Designing a Minibinder Against Alanine Racemase

The target was alanine racemase from a Hydrogenedentes bacterium.

Target sequence: MQMASPTRAIVDLAAYSHNLSVVQRLIPRNCAIQAVVKADGYGHGAIPVARRAVEYGVEMLGVATVNEGIALREAGITAPILVLGQPPPDGLIAAVVHDLRLMISDTSAAERVGEHARRANKVLPIHCKIDSGMGRQGFDIDSVTAELEYLTRISNIDIEGIATHFPVADAPDDDFTLNQIRLFKQLLRQLDKIGIPYETAHAANSAAIINYPTSAFDMVRPGLMTYGVWPTGNRPEGVALHPALRWEARITLVKELEAGSSVGYGRTYKSENHMRAAVIPVGYADGYKYGLGNRADVLIRGKRCPVRGSVSMDQIVVDVSEVQNVSAGDTAVLVGTDGNEWISVEELAERAQTVPYDILTGIGPRVERVYVN

Starting binder sequence: MEESLEEFLERLAEKYIEAYGKNGIIRFLEWYLKLPKRGITVYPGEDEIVERDFKNEEEVEKFMELARKLIKELE

Predicted structure:
Amino acid sequence: MQMASPTRAIVDLAAYSHNLSVVQRLIPRNCAIQAVVKADGYGHGAIPVARRAVEYGVEMLGVATVNEGIALREAGITAPILVLGQPPPDGLIAAVVHDLRLMISDTSAAERVGEHARRANKVLPIHCKIDSGMGRQGFDIDSVTAELEYLTRISNIDIEGIATHFPVADAPDDDFTLNQIRLFKQLLRQLDKIGIPYETAHAANSAAIINYPTSAFDMVRPGLMTYGVWPTGNRPEGVALHPALRWEARITLVKELEAGSSVGYGRTYKSENHMRAAVIPVGYADGYKYGLGNRADVLIRGKRCPVRGSVSMDQIVVDVSEVQNVSAGDTAVLVGTDGNEWISVEELAERAQTVPYDILTGIGPRVERVYVN
Amino acid sequence: MEESLEEFLERLAEKYIEAYGKNGIIRFLEWYLKLPKRGITVYPGEDEIVERDFKNEEEVEKFMELARKLIKELE
């Protein structure tokens, strides 16, 4: 007999499809979508999410690593997959073997890919990443034209894409991002003038889709938006994202604590009054951030109930004094709606003093994923 | 008077050439031919959107023919 998991993340695939349709409405008609499904679909489960993206009709999937791409291929996904991070040398041959497009940042990697592809009797499409100010990955923008000209002579590779990335696109009307867009446009004009063959230019993540619509070029790489999380405080009027994640757990114990009782690991909360406490089997080992202790709420029977004390490895304590008829087995909502109340990923990120990405990708393997719609 | 598909393509090409040169419009038209849509919506310049709905599949096919012809002329 299988026992139901005490905690679970419910993933709404129809919400995911809706969010893709929002992206599609916000970008130019002739702009393609690369659905980013790295980090196990931002904690939602890469395979079911990627299948839904393909069914929706996205033109490409984005992953962070070769192993993430291989996992999608092994699940039967045949859509174009771009590995966004340049892998170590043995990853280059694995990408060729599994027909994964590579984001390439230097000529040495391109040469190795060409040699592996030649030996496999393949032509591998590559995307050349341009460092337009991020200082991390990419060809140096000052020398990239000459390097790309060289790459056109390498056998068995095809320059399919020219790409860059905007690290601060969440800040609207920002001079740094505006300058990156200008430099990238200037580069594309130069490449077109000298006749470098490429199919697509792409730069925009979720934040840039909203804050810098002219930076869409030929393809966008939405991640966060597709999971129903707002990448920026600037929210277009009349546009609604549907959160794809609900996170819930079942209460294991309800007990009465007398006034003056200490609560939780480290005794970081002391009740001034009599308190009814509920124990929830979710802790930082499950991804419920340590910083949420004494700072977050949980929804129980349609009411916000504060987390009291530090988050322990496997459990939290929640004040249910204001809630009638709470018992073991009742549902506690960590993320999602309950009656007229809701807790968003954005709210948890603010309370934990982190980013929504950290909340989502931190949800641990002990939390069962359940797919609906 | 309504803009013909020929006139629209001329306007689109003019904006693309101004922004990116002749290879820019060629690359865009090749992209369209690979992924044809029931219309065009693009930002070839900084602040200017260029857009046109195509009424039906016949207009898509006519635009594709015009696109192939223009690519040939520019090459």

All structures and binding outcomes described here were computed, and none was measured.

The first variant made the changes E18Q, Y20M and R27M in the starting binder, the initial reference, and scored far below it. Binder Arg27 had formed salt bridges with target Asp192 and Asp218, while binder Tyr20 lay against target Leu188 and Arg189. The modelled binder now sat elsewhere, with both methionines against target Val97, suggesting that Tyr20, Arg27 or both had helped to locate it.

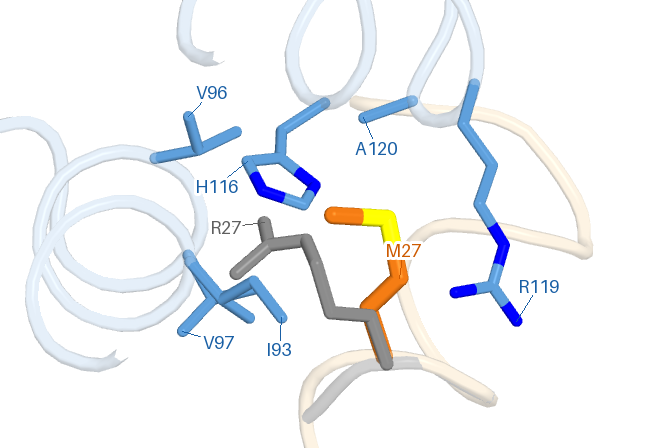
R27M near target Val97, His116 and Arg119, with the old binder laid onto the new pose, the old side chain gray, the new one orange and target residues blue. The close-ups each come from a single predicted structure, whose polar contacts are dashed; the description keeps to bonds found in a majority of the models.

The combination of A13V, L35Y and G45D was favored by the calculation and became the reference. In a binder loop, Gly45 had only grazed target Lys185, whereas Asp45 formed a salt bridge with target Arg189. Binder Tyr35 rested on target Glu59 as leucine had, and position 13 made no lasting contact. The new charge pair was a plausible source of the gain, though it was not tested alone.

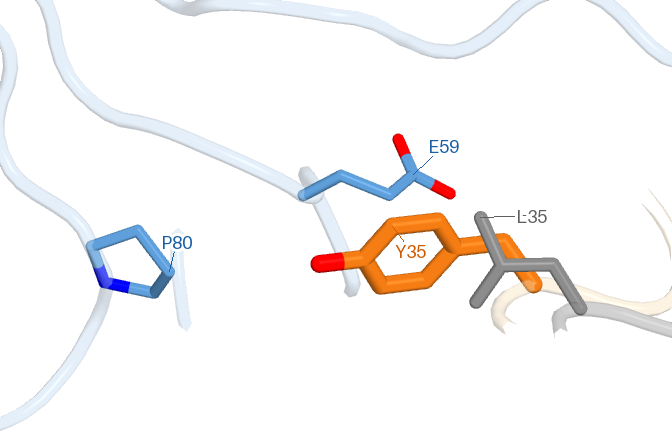
L35Y beside target Glu59 and Pro80.

A variant carrying R27L, G39M and Y43K was strongly disfavored, and could not be placed reliably on the target. Leucine could not reproduce the salt bridges of binder Arg27. The other changes may also have mattered, since binder Gly39 had shared a backbone hydrogen bond with target Asn30, and binder Tyr43 had leaned on target Thr214.

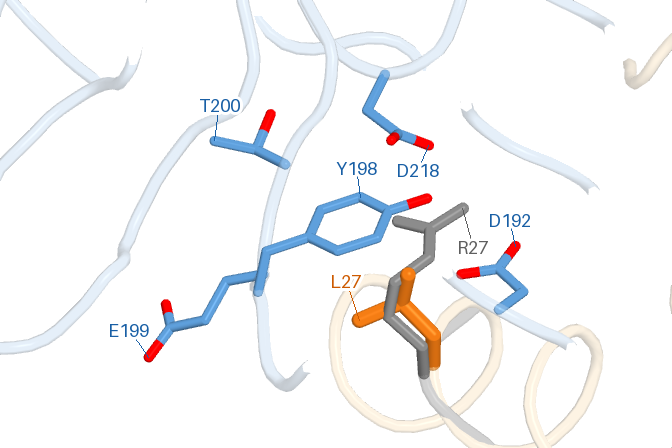
R27L, laid onto the earlier pose, near target Asp192, Tyr198 and Asp218.

Together, F28M and E30K were predicted to stabilize the complex, and both were carried forward. The contacts did not explain why. Both positions lay in the binder's second helix, where Met28 gave up the packing of phenylalanine against target Asn30, and position 30 had no steady partner before or after.

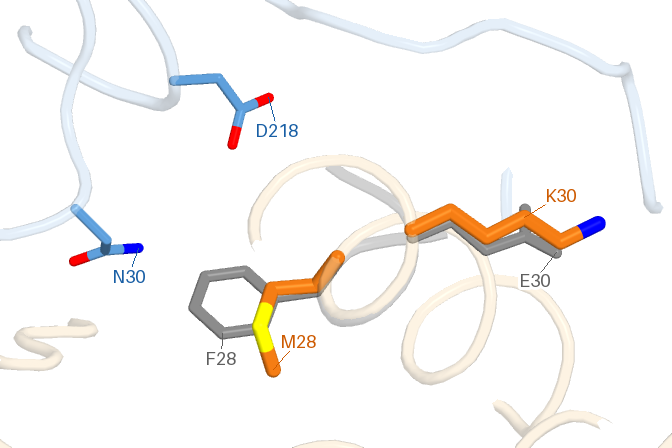
F28M and E30K with target Asn30 and Asp218.

With W31N, E51D and D53W, the design scored far below the reference. Binder Trp31 had covered target Ala32, Glu199, Thr200 and Asp218. The smaller asparagine offered hydrogen bonds but lost that packing, probably a poor exchange. On the binder's second strand, Asp51 preserved a salt bridge to target Arg29 while Trp53 forfeited one, another possible cost.

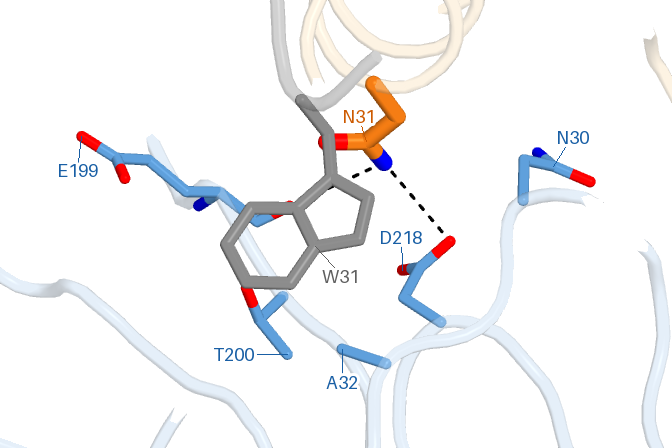
W31N among target Ala32, Glu199, Thr200 and Asp218.

The changes E18Y, Y20I and R27M were predicted to destabilize the complex greatly, leaving no dependable pose. Binder Glu18 had only brushed target Lys193, so the likelier causes were removal of the binder's Tyr20 ring and Arg27 charge. Methionine has a long, flexible chain but cannot pair with the target's aspartates as arginine does.

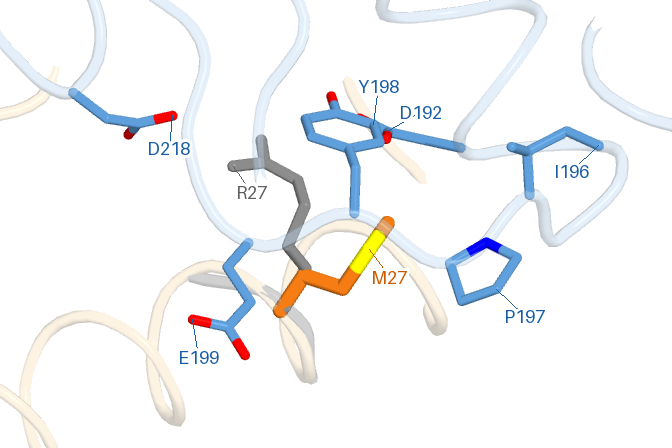
R27M near target Asp192, Tyr198 and Asp218.

The calculation heavily disfavored the set K34P, Y43D and R52W, and found no convincing placement for it. Binder Lys34 had formed salt bridges with target Glu160 and Glu199, and proline both removed the charge and risked distorting the helix. Aspartate was also an unlikely substitute for binder Tyr43 against target Thr214. Binder Arg52 had been only marginally involved.

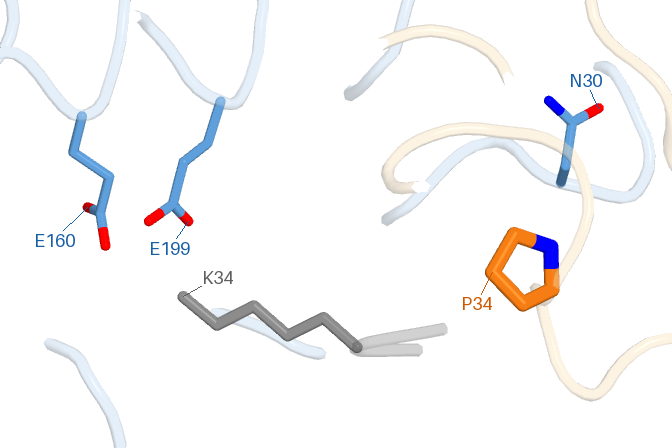
K34P, laid onto the earlier pose, near target Glu160 and Glu199.

A variant with W31R, K37R and D53F scored below the reference. Binder Arg31 gained salt bridges to target Glu59 and Glu199 but no longer covered target Ala32. Meanwhile, binder position 37 lost its bridge to target Glu59, and positions 51 and 53 lost theirs to target Arg29. The new charge pairs apparently did not repay these losses.

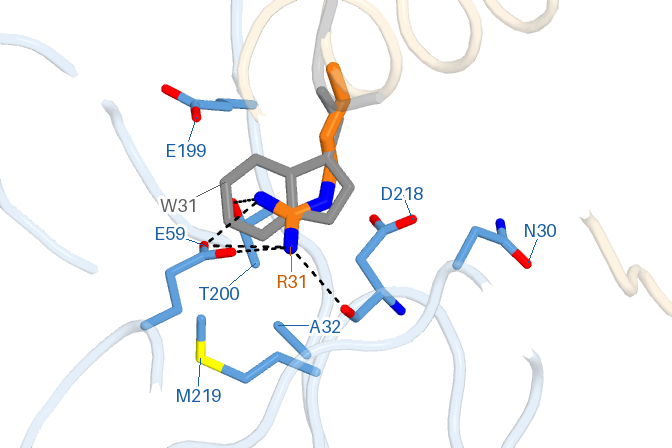
W31R among target Ala32, Glu59, Glu199 and Asp218.

Introducing V13A, M28F and W31F gave a variant that scored above the reference and replaced it. The first two changes restored starting residues, and binder Phe28 again met target Asn30. Binder Phe31 kept the packing partners of tryptophan without its hydrogen bond to the backbone of target Asp218. This suggested that an aromatic ring mattered more here than that bond, although the gain could not be assigned to one change.

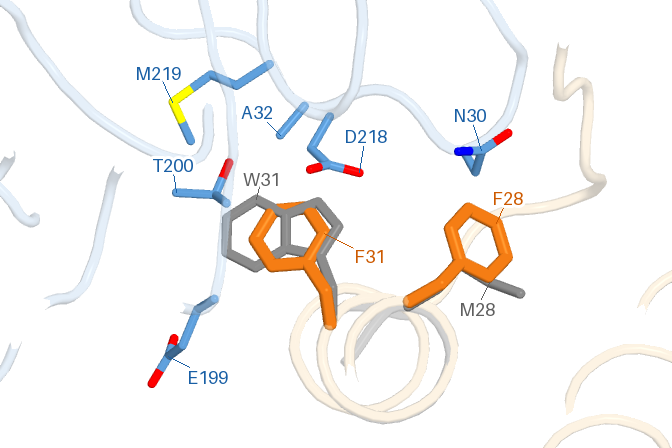
W31F and M28F with target Asn30, Ala32, Thr200 and Asp218.

The changes F28P, Y35K and I40M were strongly disfavored. Binder Lys35 formed a salt bridge with target Glu59, where tyrosine had packed, and binder Met40 gained contact with target Arg29 and Asn30. However, binder Phe31 lost its packing against target Glu199 and Thr200. Proline at position 28 may have disturbed the helix that presented this ring.

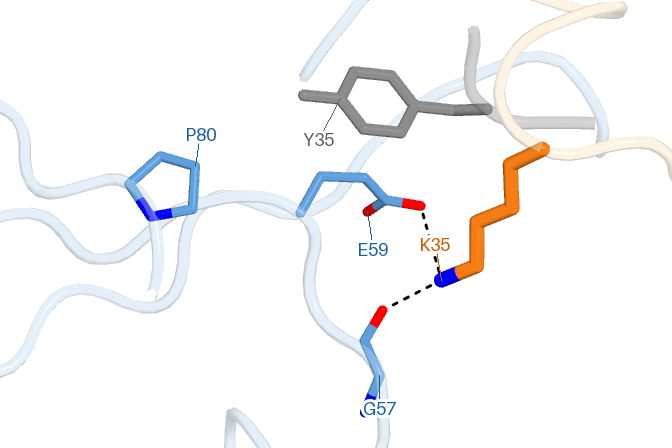
Y35K beside target Gly57, Glu59 and Pro80.

Pairing I40Y with P44Q was predicted to destabilize the complex. Binder Tyr40 settled against target Asn30, which isoleucine had scarcely reached, while binder Phe28 lost its contact there. Binder Gln44 lacked the backbone hydrogen bond that proline had made to target Arg189. Competition between the rings or a loosened loop could have been responsible.

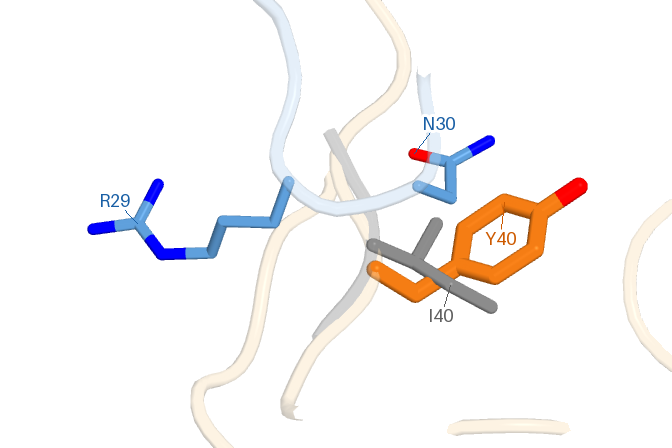
I40Y beside target Arg29 and Asn30.

The variant bearing A19M, G24A and T41I scored far below the reference. Binder Met19 found no steady partner, and Ile41 kept its backbone hydrogen bond to target Asn30 but shifted its packing from target Pro28 to Arg29. Binder Ala24 placed a methyl group against target Asp192, possibly crowding the helix, and binder Tyr20 lost touch with target Leu188. These modest shifts did not clearly explain so large a drop.

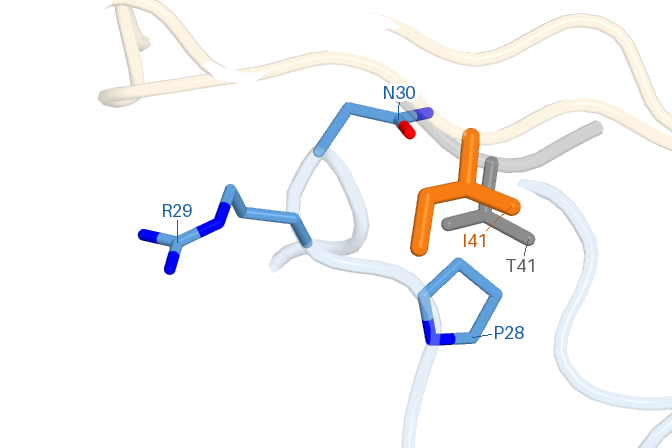
T41I beside target Pro28, Arg29 and Asn30.

The pair N23E and D45E was disfavored by the calculation. Binder Asn23 had hydrogen-bonded to the backbone of target Asp192, whereas glutamate lost that bond and brought a negative charge beside an acidic residue. Binder Glu45 kept the charge of aspartate yet lost the salt bridge to target Arg189, suggesting that side-chain length mattered too.

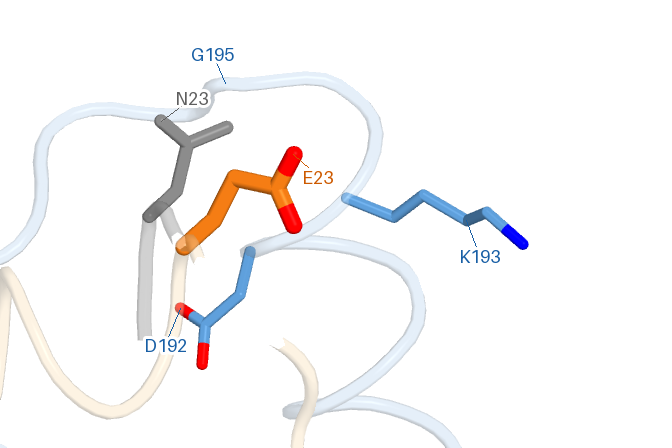
N23E near target Asp192, Lys193 and Gly195.

Combining N23D, F28H and Y35L was predicted to destabilize the complex severely. Like glutamate, binder Asp23 lost the bond to the backbone of target Asp192, presumably because a carboxylate cannot donate a hydrogen as an amide does. Binder His28 hydrogen-bonded to target Asn30 and binder Leu35 still met target Glu59, but binder Tyr20 came away from target Leu188 and Arg189, which may have added to the penalty.

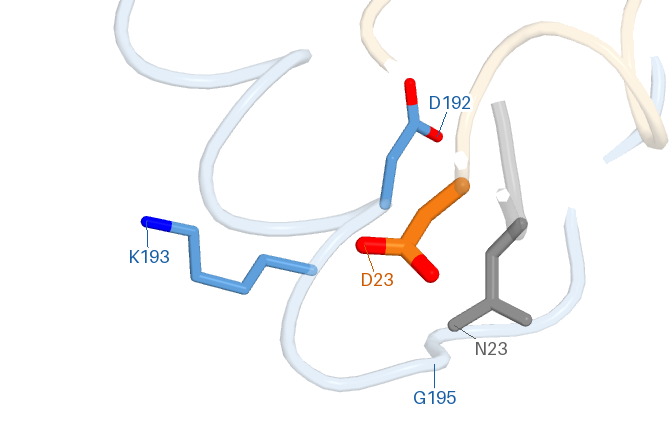
N23D near target Asp192, Lys193 and Gly195.

The best design was therefore the reference established by V13A, M28F and W31F. It differed from the start by E30K, W31F, L35Y and G45D, scored far above it, and had a confidently predicted interface.

Final binder sequence: MEESLEEFLERLAEKYIEAYGKNGIIRFLKFYLKYPKRGITVYPDEDEIVERDFKNEEEVEKFMELARKLIKELE

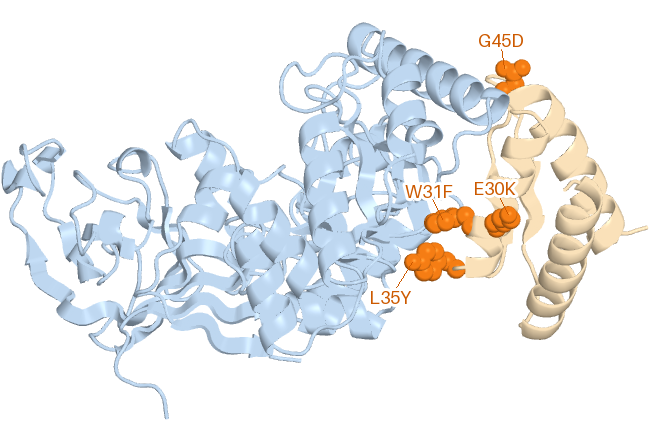
The final complex, with the target pale blue, the binder pale orange and side chains that differ from the start as orange spheres.

Because changes were always made in groups, the preferences of single positions remain inferences. The predictions favored a binder helix that met the target's acidic surface with positive charges, Arg27 for target Asp192 and Asp218 and Lys34 for target Glu160 and Glu199. On that helix they also favored a neutral hydrogen-bond donor, Asn23, and an aromatic ring at position 31 over target Ala32 and Thr200. Nearby, binder Tyr20 supplied a ring against target Leu188 and Arg189, and the short, acidic Asp45 paired with that arginine. At the target's Pro28 to Asn30 loop, binder Gly39 and Thr41 provided backbone hydrogen bonds, and binder Asp53 provided a negative charge for target Arg29.

The predictions disfavored variants that removed these charge pairs, put an acid at binder position 23, replaced the ring at 20 or 31 with a nonaromatic side chain, or introduced proline into the second helix, even when new contacts formed elsewhere.